Editing a minibinder against a Streptomyces DUF4232 domain-containing protein

Target sequence: MRIATRFASRTAASSMVVAAALALVGFQAAGQTASAATTKASSVVTCTTANTKLTVTEVSRPINHLLLKATNTGSKPCYAYIAPFLRAGADAQAPLSWAEETTPQAVVTLKPGQSAYAGITTYSPDGEGGAKEKTLGVFFTDRKGSATAKEKTLKLPNGGVFFNSAATVTYWQDNAADALSW

Starting binder sequence: QKLDNSDFAEIMFKLLGLAKKYIKKDKKEFKEVIKKMRKVIKKYAKQHPKDAKDYVNPFIKQIKKLEKAA

Computed backbone of the complex, before any changes:
Amino acid sequence: MRIATRFASRTAASSMVVAAALALVGFQAAGQTASAATTKASSVVTCTTANTKLTVTEVSRPINHLLLKATNTGSKPCYAYIAPFLRAGADAQAPLSWAEETTPQAVVTLKPGQSAYAGITTYSPDGEGGAKEKTLGVFFTDRKGSATAKEKTLKLPNGGVFFNSAATVTYWQDNAADALSW
Amino acid sequence: QKLDNSDFAEIMFKLLGLAKKYIKKDKKEFKEVIKKMRKVIKKYAKQHPKDAKDYVNPFIKQIKKLEKAA
């Protein structure tokens, strides 16, 4: 019964009670033809730099924060798993720490055109060292938290942003407010 | 000149590093560095009055901690 979430989309094939989703619409939209047995709507892919558009912007509050936005540019829904791996600057030796307290209640799923958000804290006075960096390297993760193959390099605003050892990034959120409430 | 937050942070962390370097080695230089940090804080807080709590006060706490350890 729980797969009642059988509304669930975790199975490729069809167990889903996508009552919220596909099962109901299936008879209306996807089921308009009996031959829609391989509907694209039940095939959710991983969000990567290949099927998303990424932007990073400064926010006016909080000041030492940036907002990373990933928009699904593909034709299939995609999972924004876990959190992005971020490299502050081209010489970064390690990615930013993940703020695990920001784990969403469910995997953030992006329909075509929808966006996921991650909040970046660039430094804390409790951190050490640091430098202004001009670029932000971004990887998505797979389901298991491993980096996917291709990094996307973004230009940071204002000719550079200061990062130190205390920099962190949230898990993906389905809205900007939750990403910046950290 | 106006300091943006990244310039402020870069300056403050350079000065913090110098203060930690001098704290047990050169009392005069330590005091000079602390004086410079307080000047930079004052300038930034004047230019950005709404941001003082989150971006100035934590550095003031660090300065006071260093002064106690000196």
């Amino acid at each position: 019964m729980r797969i009642a979430t059988r509304f669930a989309s975790r199975t490729a094939a069809s167990s889903m009670v996508v009552a919220a989703a596909l099962a109901l619409v299936g008879f209306q939209a996807a089921g308009q033809t009996a031959s829609a047995a391989t509907t694209k709507a039940s095939s959710v892919v991983t969000c990567t730099t290949a099927n998303t558009k990424l932007t990073v912007t400064e926010v006016s509050r909080p000041i030492n924060h940036l907002l990373l936005k990933a928009t699904n540019t593909g034709s299939k829904p995609c999972y924004a798993y876990i959190a992005p791996f971020l490299r502050a600057g081209a010489d970064a030796q390690a990615p930013l720490s993940w703020a695990e307290e920001t784990t969403p209640q469910a995997v953030v799923t992006l329909k075509p055109g929808q966006s996921a958000y991650a909040g970046i804290t660039t430094y804390s006075p409790d951190g050490e060292g640091g430098a202004k960096e001009k670029t932000l390297g971004v990887f998505f993760t797979d389901r298991k938290g491993s980096a996917t193959a291709k990094e996307k390099t973004l230009k940071l605003p204002n000719g550079g942003v200061f990062f130190n050892s205390a920099a962190t990034v949230t898990y993906w959120q389905d809205n900007a407010a939750d990403a910046l409430s950290w | 000149q106006k300091l943006d937050n990244s310039d402020f942070a870069e300056i403050m962390f350079k000065l913090l590093g110098l203060a930690k370097k001098y704290i047990k080695k050169d009392k005069k230089e330590f005091k000079e560095v602390i004086k410079k940090m307080r000047k930079v804080i004052k300038k930034y807080a004047k230019q950005h009055p709404k941001d003082a709590k989150d971006y100035v006060n934590p550095f003031i706490k660090q300065i006071k901690k260093l002064e106690k350890a000196a």

All structures and binding outcomes described here are computed predictions, not measurements.

1. Does the F13Q design hold on to the target more tightly? Seemingly yes; predicted binding improves. In binder helix 1, F13 rests against target Y123, P125 and F162. Q13 keeps the F162 contact and hydrogen-bonds to the backbone of target S124, which suggests that this loop suits a polar partner. Elsewhere, binder D4 gains a salt bridge to target K132, while binder D51 loses one to target R61. This becomes the working design.

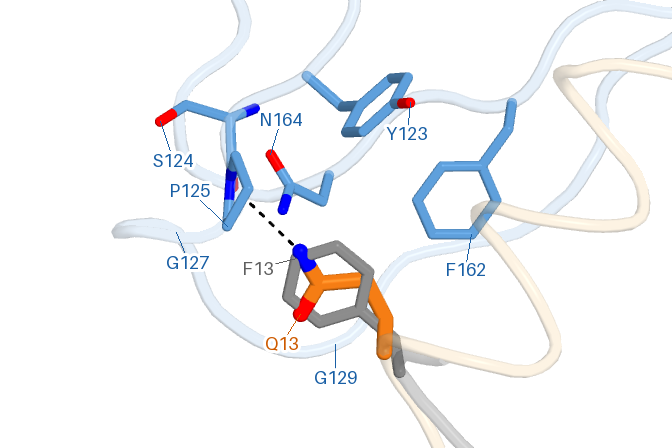
F13Q, with the old side chain gray, the new one orange and target residues, including S124, P125 and F162, blue. Here and below, any dashes link polar atoms that lie close in one sampled model; the text follows the consensus of the predictions, so the two can differ.

2. Does the binder bind the target better with N5T? No, it is predicted to bind worse. N5, in binder helix 1, hydrogen-bonds to target Y123, whereas T5 finds no lasting partner. The shorter, branched threonine probably cannot reach as far, and a new hydrogen bond from binder E10 to the target K132 backbone does not appear to compensate. N5 stays.

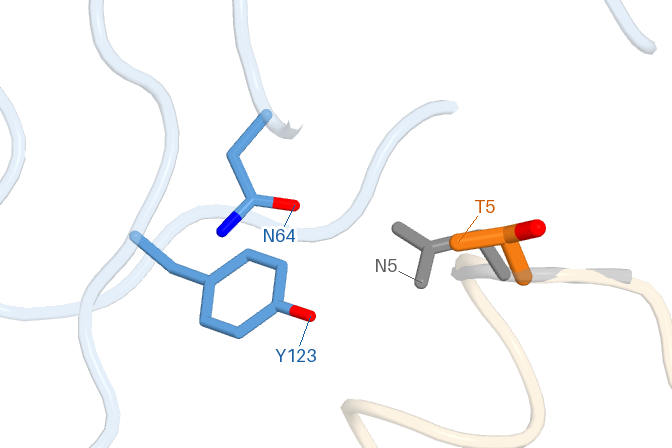
N5T beside target N64 and Y123.

3. What happens to binding when the binder carries Q13F and Y55R? It is expected to deteriorate. F13 regains its nonpolar contacts but gives up the bond to target S124. In binder helix 3, R55 lies against target I63, as tyrosine does, and adds a hydrogen bond to target N64. Binder F59 and Q62 no longer pack against target P125. Undoing F13Q plausibly contributes, though the effect of Y55R cannot be separated. Neither edit is kept.

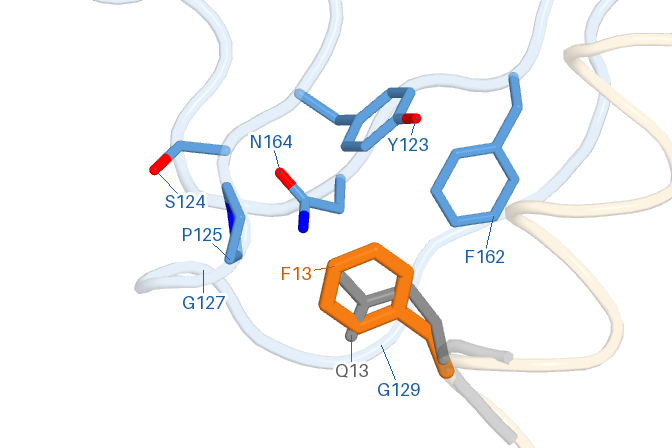
Q13F among target Y123, S124, P125 and F162.

4. Can you tell whether D4A improves or worsens binding? It worsens it in the prediction. D4, in a binder loop, forms a salt bridge with target K132, while uncharged alanine makes no stable contact. The hydrogen bond from binder N5 to target Y123 also disappears, so the charge pair may help seat this end of the binder. D4 stays.

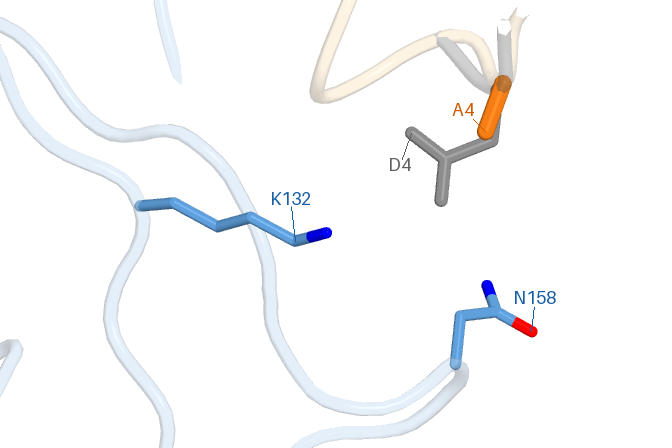
D4A near target K132 and N158.

5. Is the K20L design a poorer binder than the working design? Yes, it is predicted to be much poorer. K20, in binder helix 1, only grazes target G127, and leucine has no persistent contact. A long, positively charged side chain may suit this spot, but so small a contact change does not explain so large a drop. The edit is discarded.

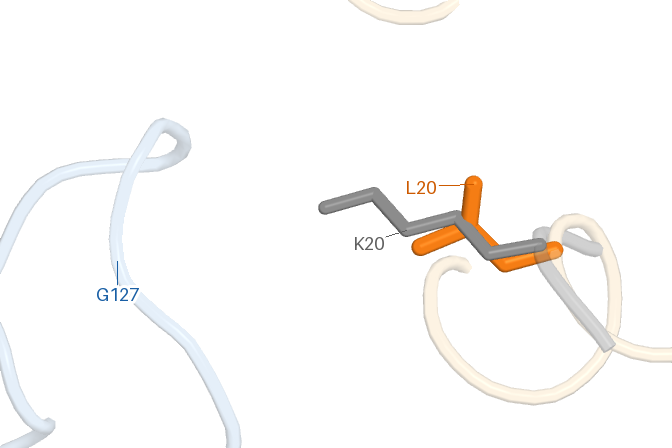
K20L near target G127.

6. Does the design with N5D and Q13F grip the target more tightly? Seemingly not; its modelled grip loosens. Binder position 5 trades its hydrogen bond to target Y123 for a negative charge near target E58, probably a repulsive pairing. F13 again lacks the backbone bond, and binder F59 loses its contacts with target Y123 and P125. Either edit could be responsible, and both are dropped.

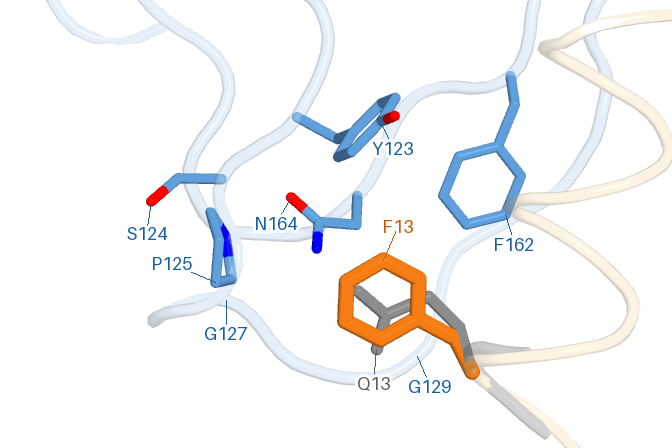
Q13F with target Y123, S124, P125 and F162.

7. Does the binder bind better with A9L and Y55F? No, predicted binding is far worse. In the working design, A9 of helix 1 nestles against target Y123 and F162, and binder Y55 meets target I63. The edited binder cannot be placed reliably, so its contacts are unknown. Leucine may crowd the two aromatic rings, or the tyrosine hydroxyl may matter. Neither edit is kept.

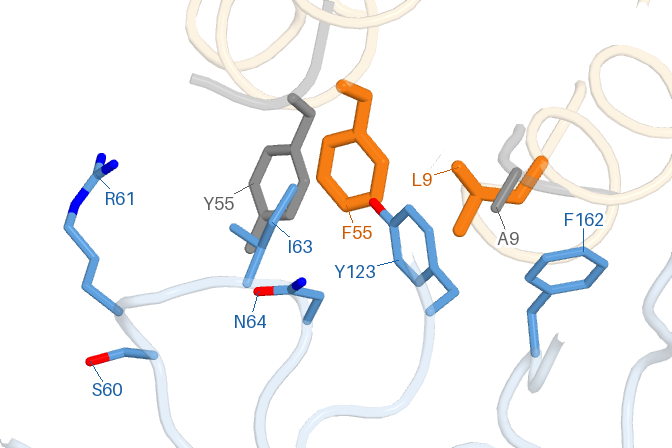
A9L and Y55F with target I63, N64, Y123 and F162.

8. What happens to binding when the binder carries D4W and E10I? It is predicted to deteriorate sharply. Binder D4 pairs with target K132, and E10, in binder helix 1, leans on target F162. With both replaced, no trustworthy arrangement of the complex emerges. Removing two acids near a lysine is a plausible cause, as is the bulk of tryptophan. The working design is unchanged.

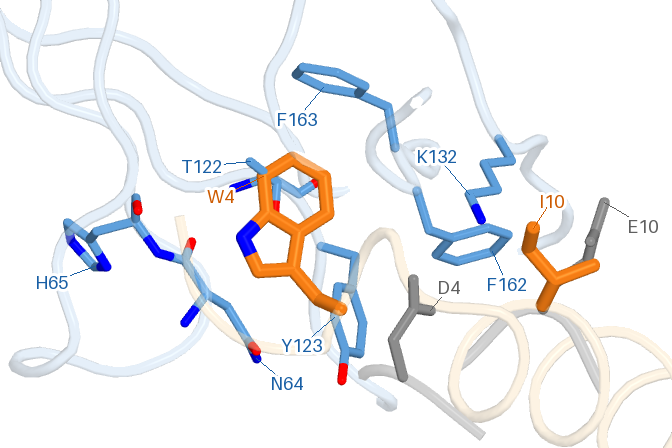
D4W and E10I laid onto the earlier design's pose, with target Y123, K132 and F162.

9. Can you tell whether Q13F with Q62S improves or worsens binding? The pair greatly worsens computed binding. Q62, in binder helix 3, touches target P125 and hydrogen-bonds to target D126; the shorter serine does neither. F13 forfeits the bond to target S124, and binder F59 loses target P125. Both helices thus give up contacts with one target loop, which may explain the size of the loss. Both glutamines stay.

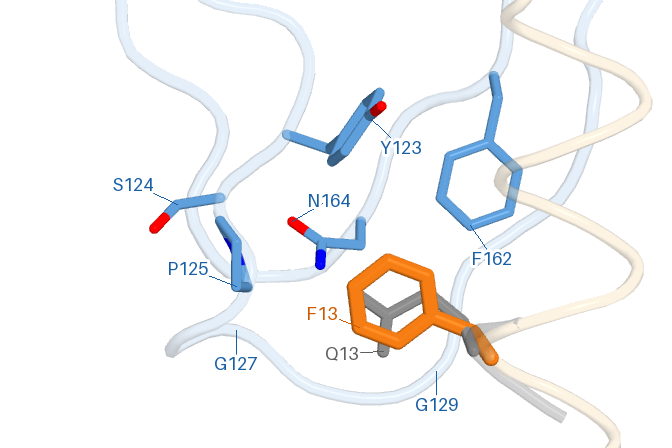
Q13F beside target S124, P125, G127 and F162.

10. Is the design with E10F and Q13M a poorer binder than the working design? No, it is predicted to be about equivalent. Binder F10 contacts target F162, as E10 does. M13 lacks glutamine's hydrogen bond but lies along target P125, E128 and F162, while binder N5 loses its bond to target Y123. Added packing may offset the lost polar contacts. The edits are not carried forward.

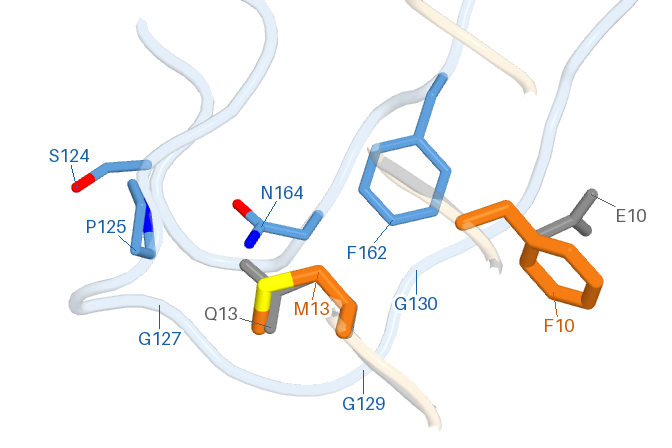
E10F and Q13M with target S124, P125 and F162.

11. Does the design with D7L and F59Y hold on more tightly? Seemingly not; its predicted grip loosens greatly. L7, in binder helix 1, cannot replace the salt bridge from D7 to target K132, and binder D4 loses its bridge too. Y59, in binder helix 3, keeps phenylalanine's contacts with target Y123 and P125. The lost charge pairs look the likelier cause, although neither edit is tested alone. Both are discarded.

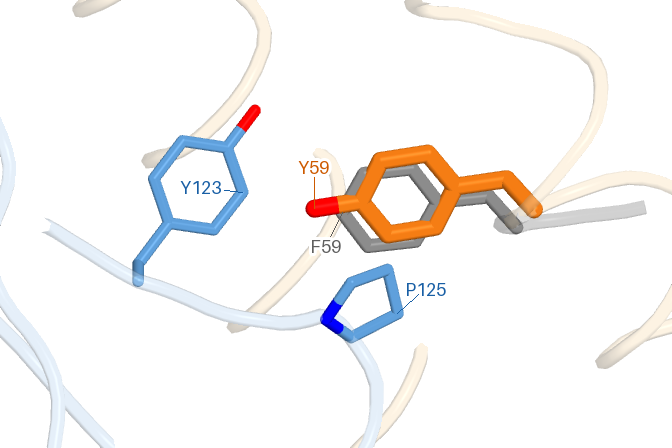
F59Y beside target Y123 and P125.

12. Does the binder bind the target better with K20R and D54E? Yes, it is predicted to bind better. Where lysine merely brushes target G127, R20 hydrogen-bonds to the backbone of target P125 and G127, a role that suits arginine's several donor groups. E54, in binder helix 3, preserves the salt bridge to target R61 and the contact with target I63, and now also packs against R61. Binder L16 gains contact with target P125. Either edit may help, and both enter the working design.

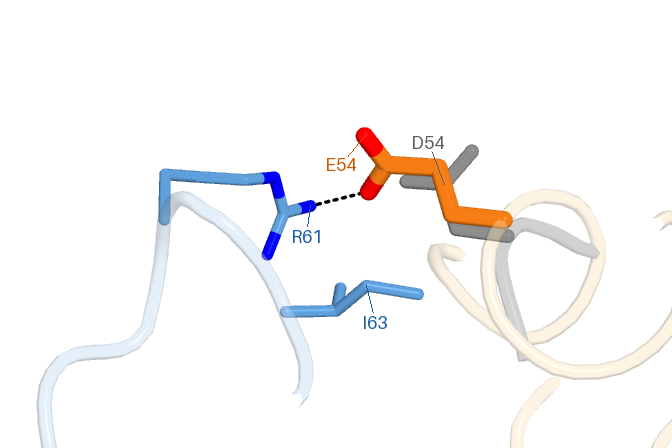
D54E beside target R61 and I63.

13. What happens to binding when the binder carries S6N and G17D? It is expected to improve. Both sit in binder helix 1. Like serine, N6 touches target K132, V161 and F162 and hydrogen-bonds to the F162 backbone. G17 has no regular partner, whereas D17 meets target E128 and bonds to the target G129 backbone. Binder E10 and Q13 also gain hydrogen bonds, to the target K132 backbone and target N164 respectively. This wider polar network may explain the gain, and both edits are kept.

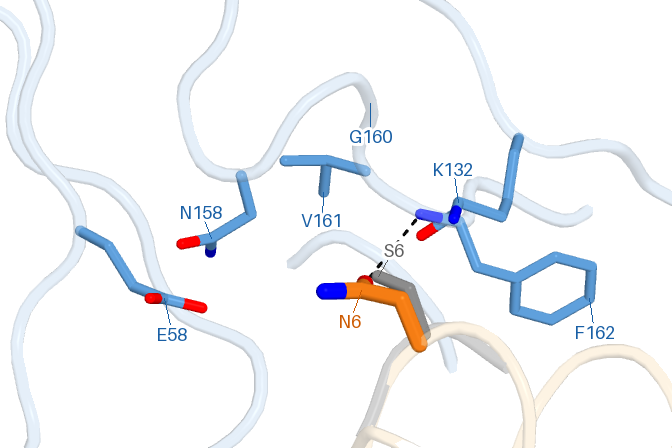
S6N with target K132, V161 and F162.

14. Can you tell whether K42A with K53A improves or worsens binding? It worsens modelled binding. These positions, in binder helices 2 and 3, make no sustained contact with the target before or after, so contacts do not explain the result. An indirect effect on charge or fold is possible. Both lysines stay.

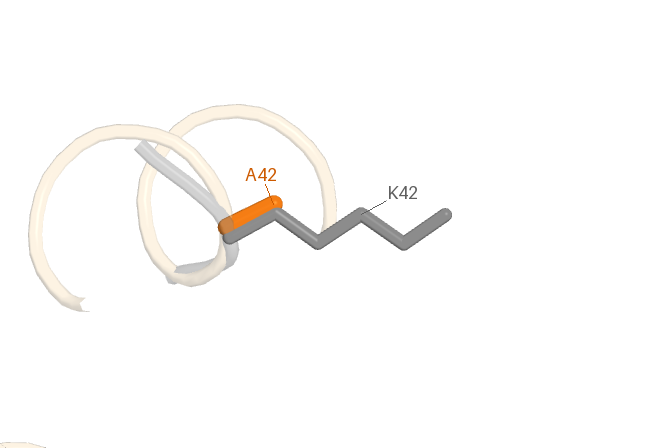
K42A, with no target residue close enough to draw.

15. Is the N57D design a poorer binder than the working design? No, its predicted binding is about the same. Neither side chain at this position in binder helix 3 engages the target, which fits a neutral result. The edit is not adopted.

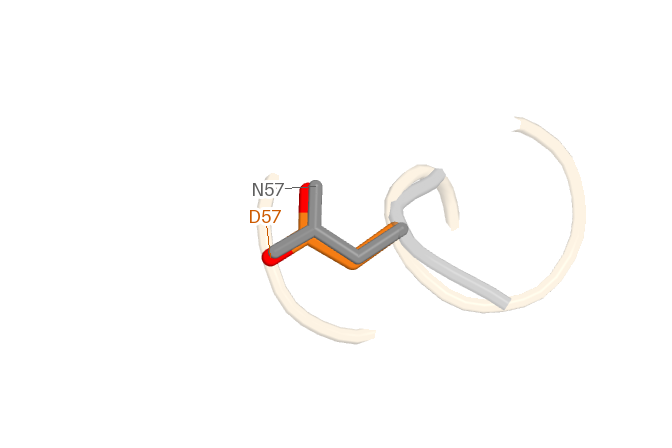
N57D, with no target residue near enough to show.

16. Does the design with R20N and E54Y hold the target more tightly? Seemingly not; its computed grip is far looser. The shorter N20 loses arginine's bonds to the backbone of target P125 and G127. Y54 gives up the salt bridge to target R61 and only skims target I63. Binder Q13 and D17 also lose contact with target E128. Weakening two separate anchors probably explains the drop, and neither edit is kept.

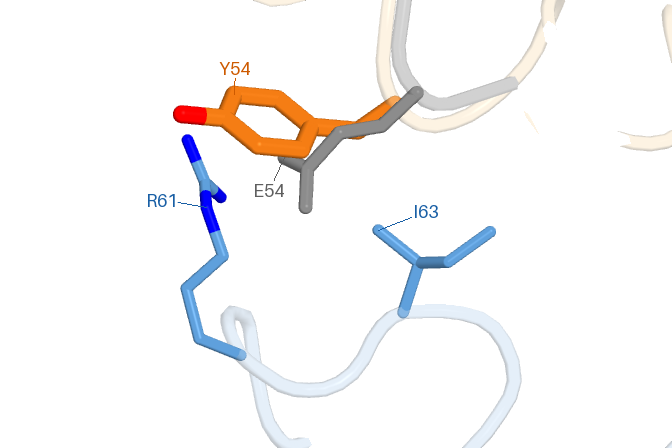
E54Y beside target R61 and I63.

The best overall is design 13, which carries S6N, F13Q, G17D, K20R and D54E and is predicted to bind far better than the starting binder.

Final sequence: QKLDNNDFAEIMQKLLDLARKYIKKDKKEFKEVIKKMRKVIKKYAKQHPKDAKEYVNPFIKQIKKLEKAA

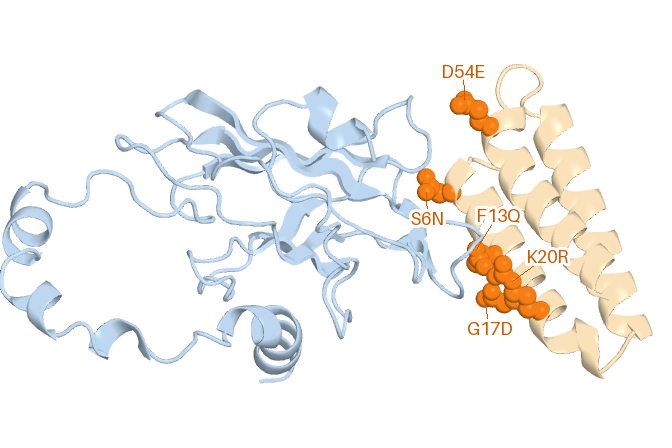
The whole final complex, with the target pale blue, the binder pale orange and side chains that differ from the start as orange spheres.

The predictions favor a binder that covers target Y123, P125 and F162 with nonpolar side chains, here a small A9 alongside L16, P58 and F59, and surrounds them with hydrogen bonds. Polar binder residues Q13, D17, R20 and Q62 engage the target loop from P125 to G129, largely through its backbone, with Q13 now bonding to target G127 and N164. Binder N6 and E10 bond to the backbone of target F162 and K132 respectively. Acids at binder positions 7 and 54 pair with target K132 and R61, while binder Y55 covers target I63.

The predictions disfavor D4A, N5T and K20L, as well as phenylalanine at binder position 13. On the less certain evidence of paired edits, they also argue against enlarging binder A9, shortening R20 or Q62, replacing the acids at 7 and 54, or removing K42 and K53 together.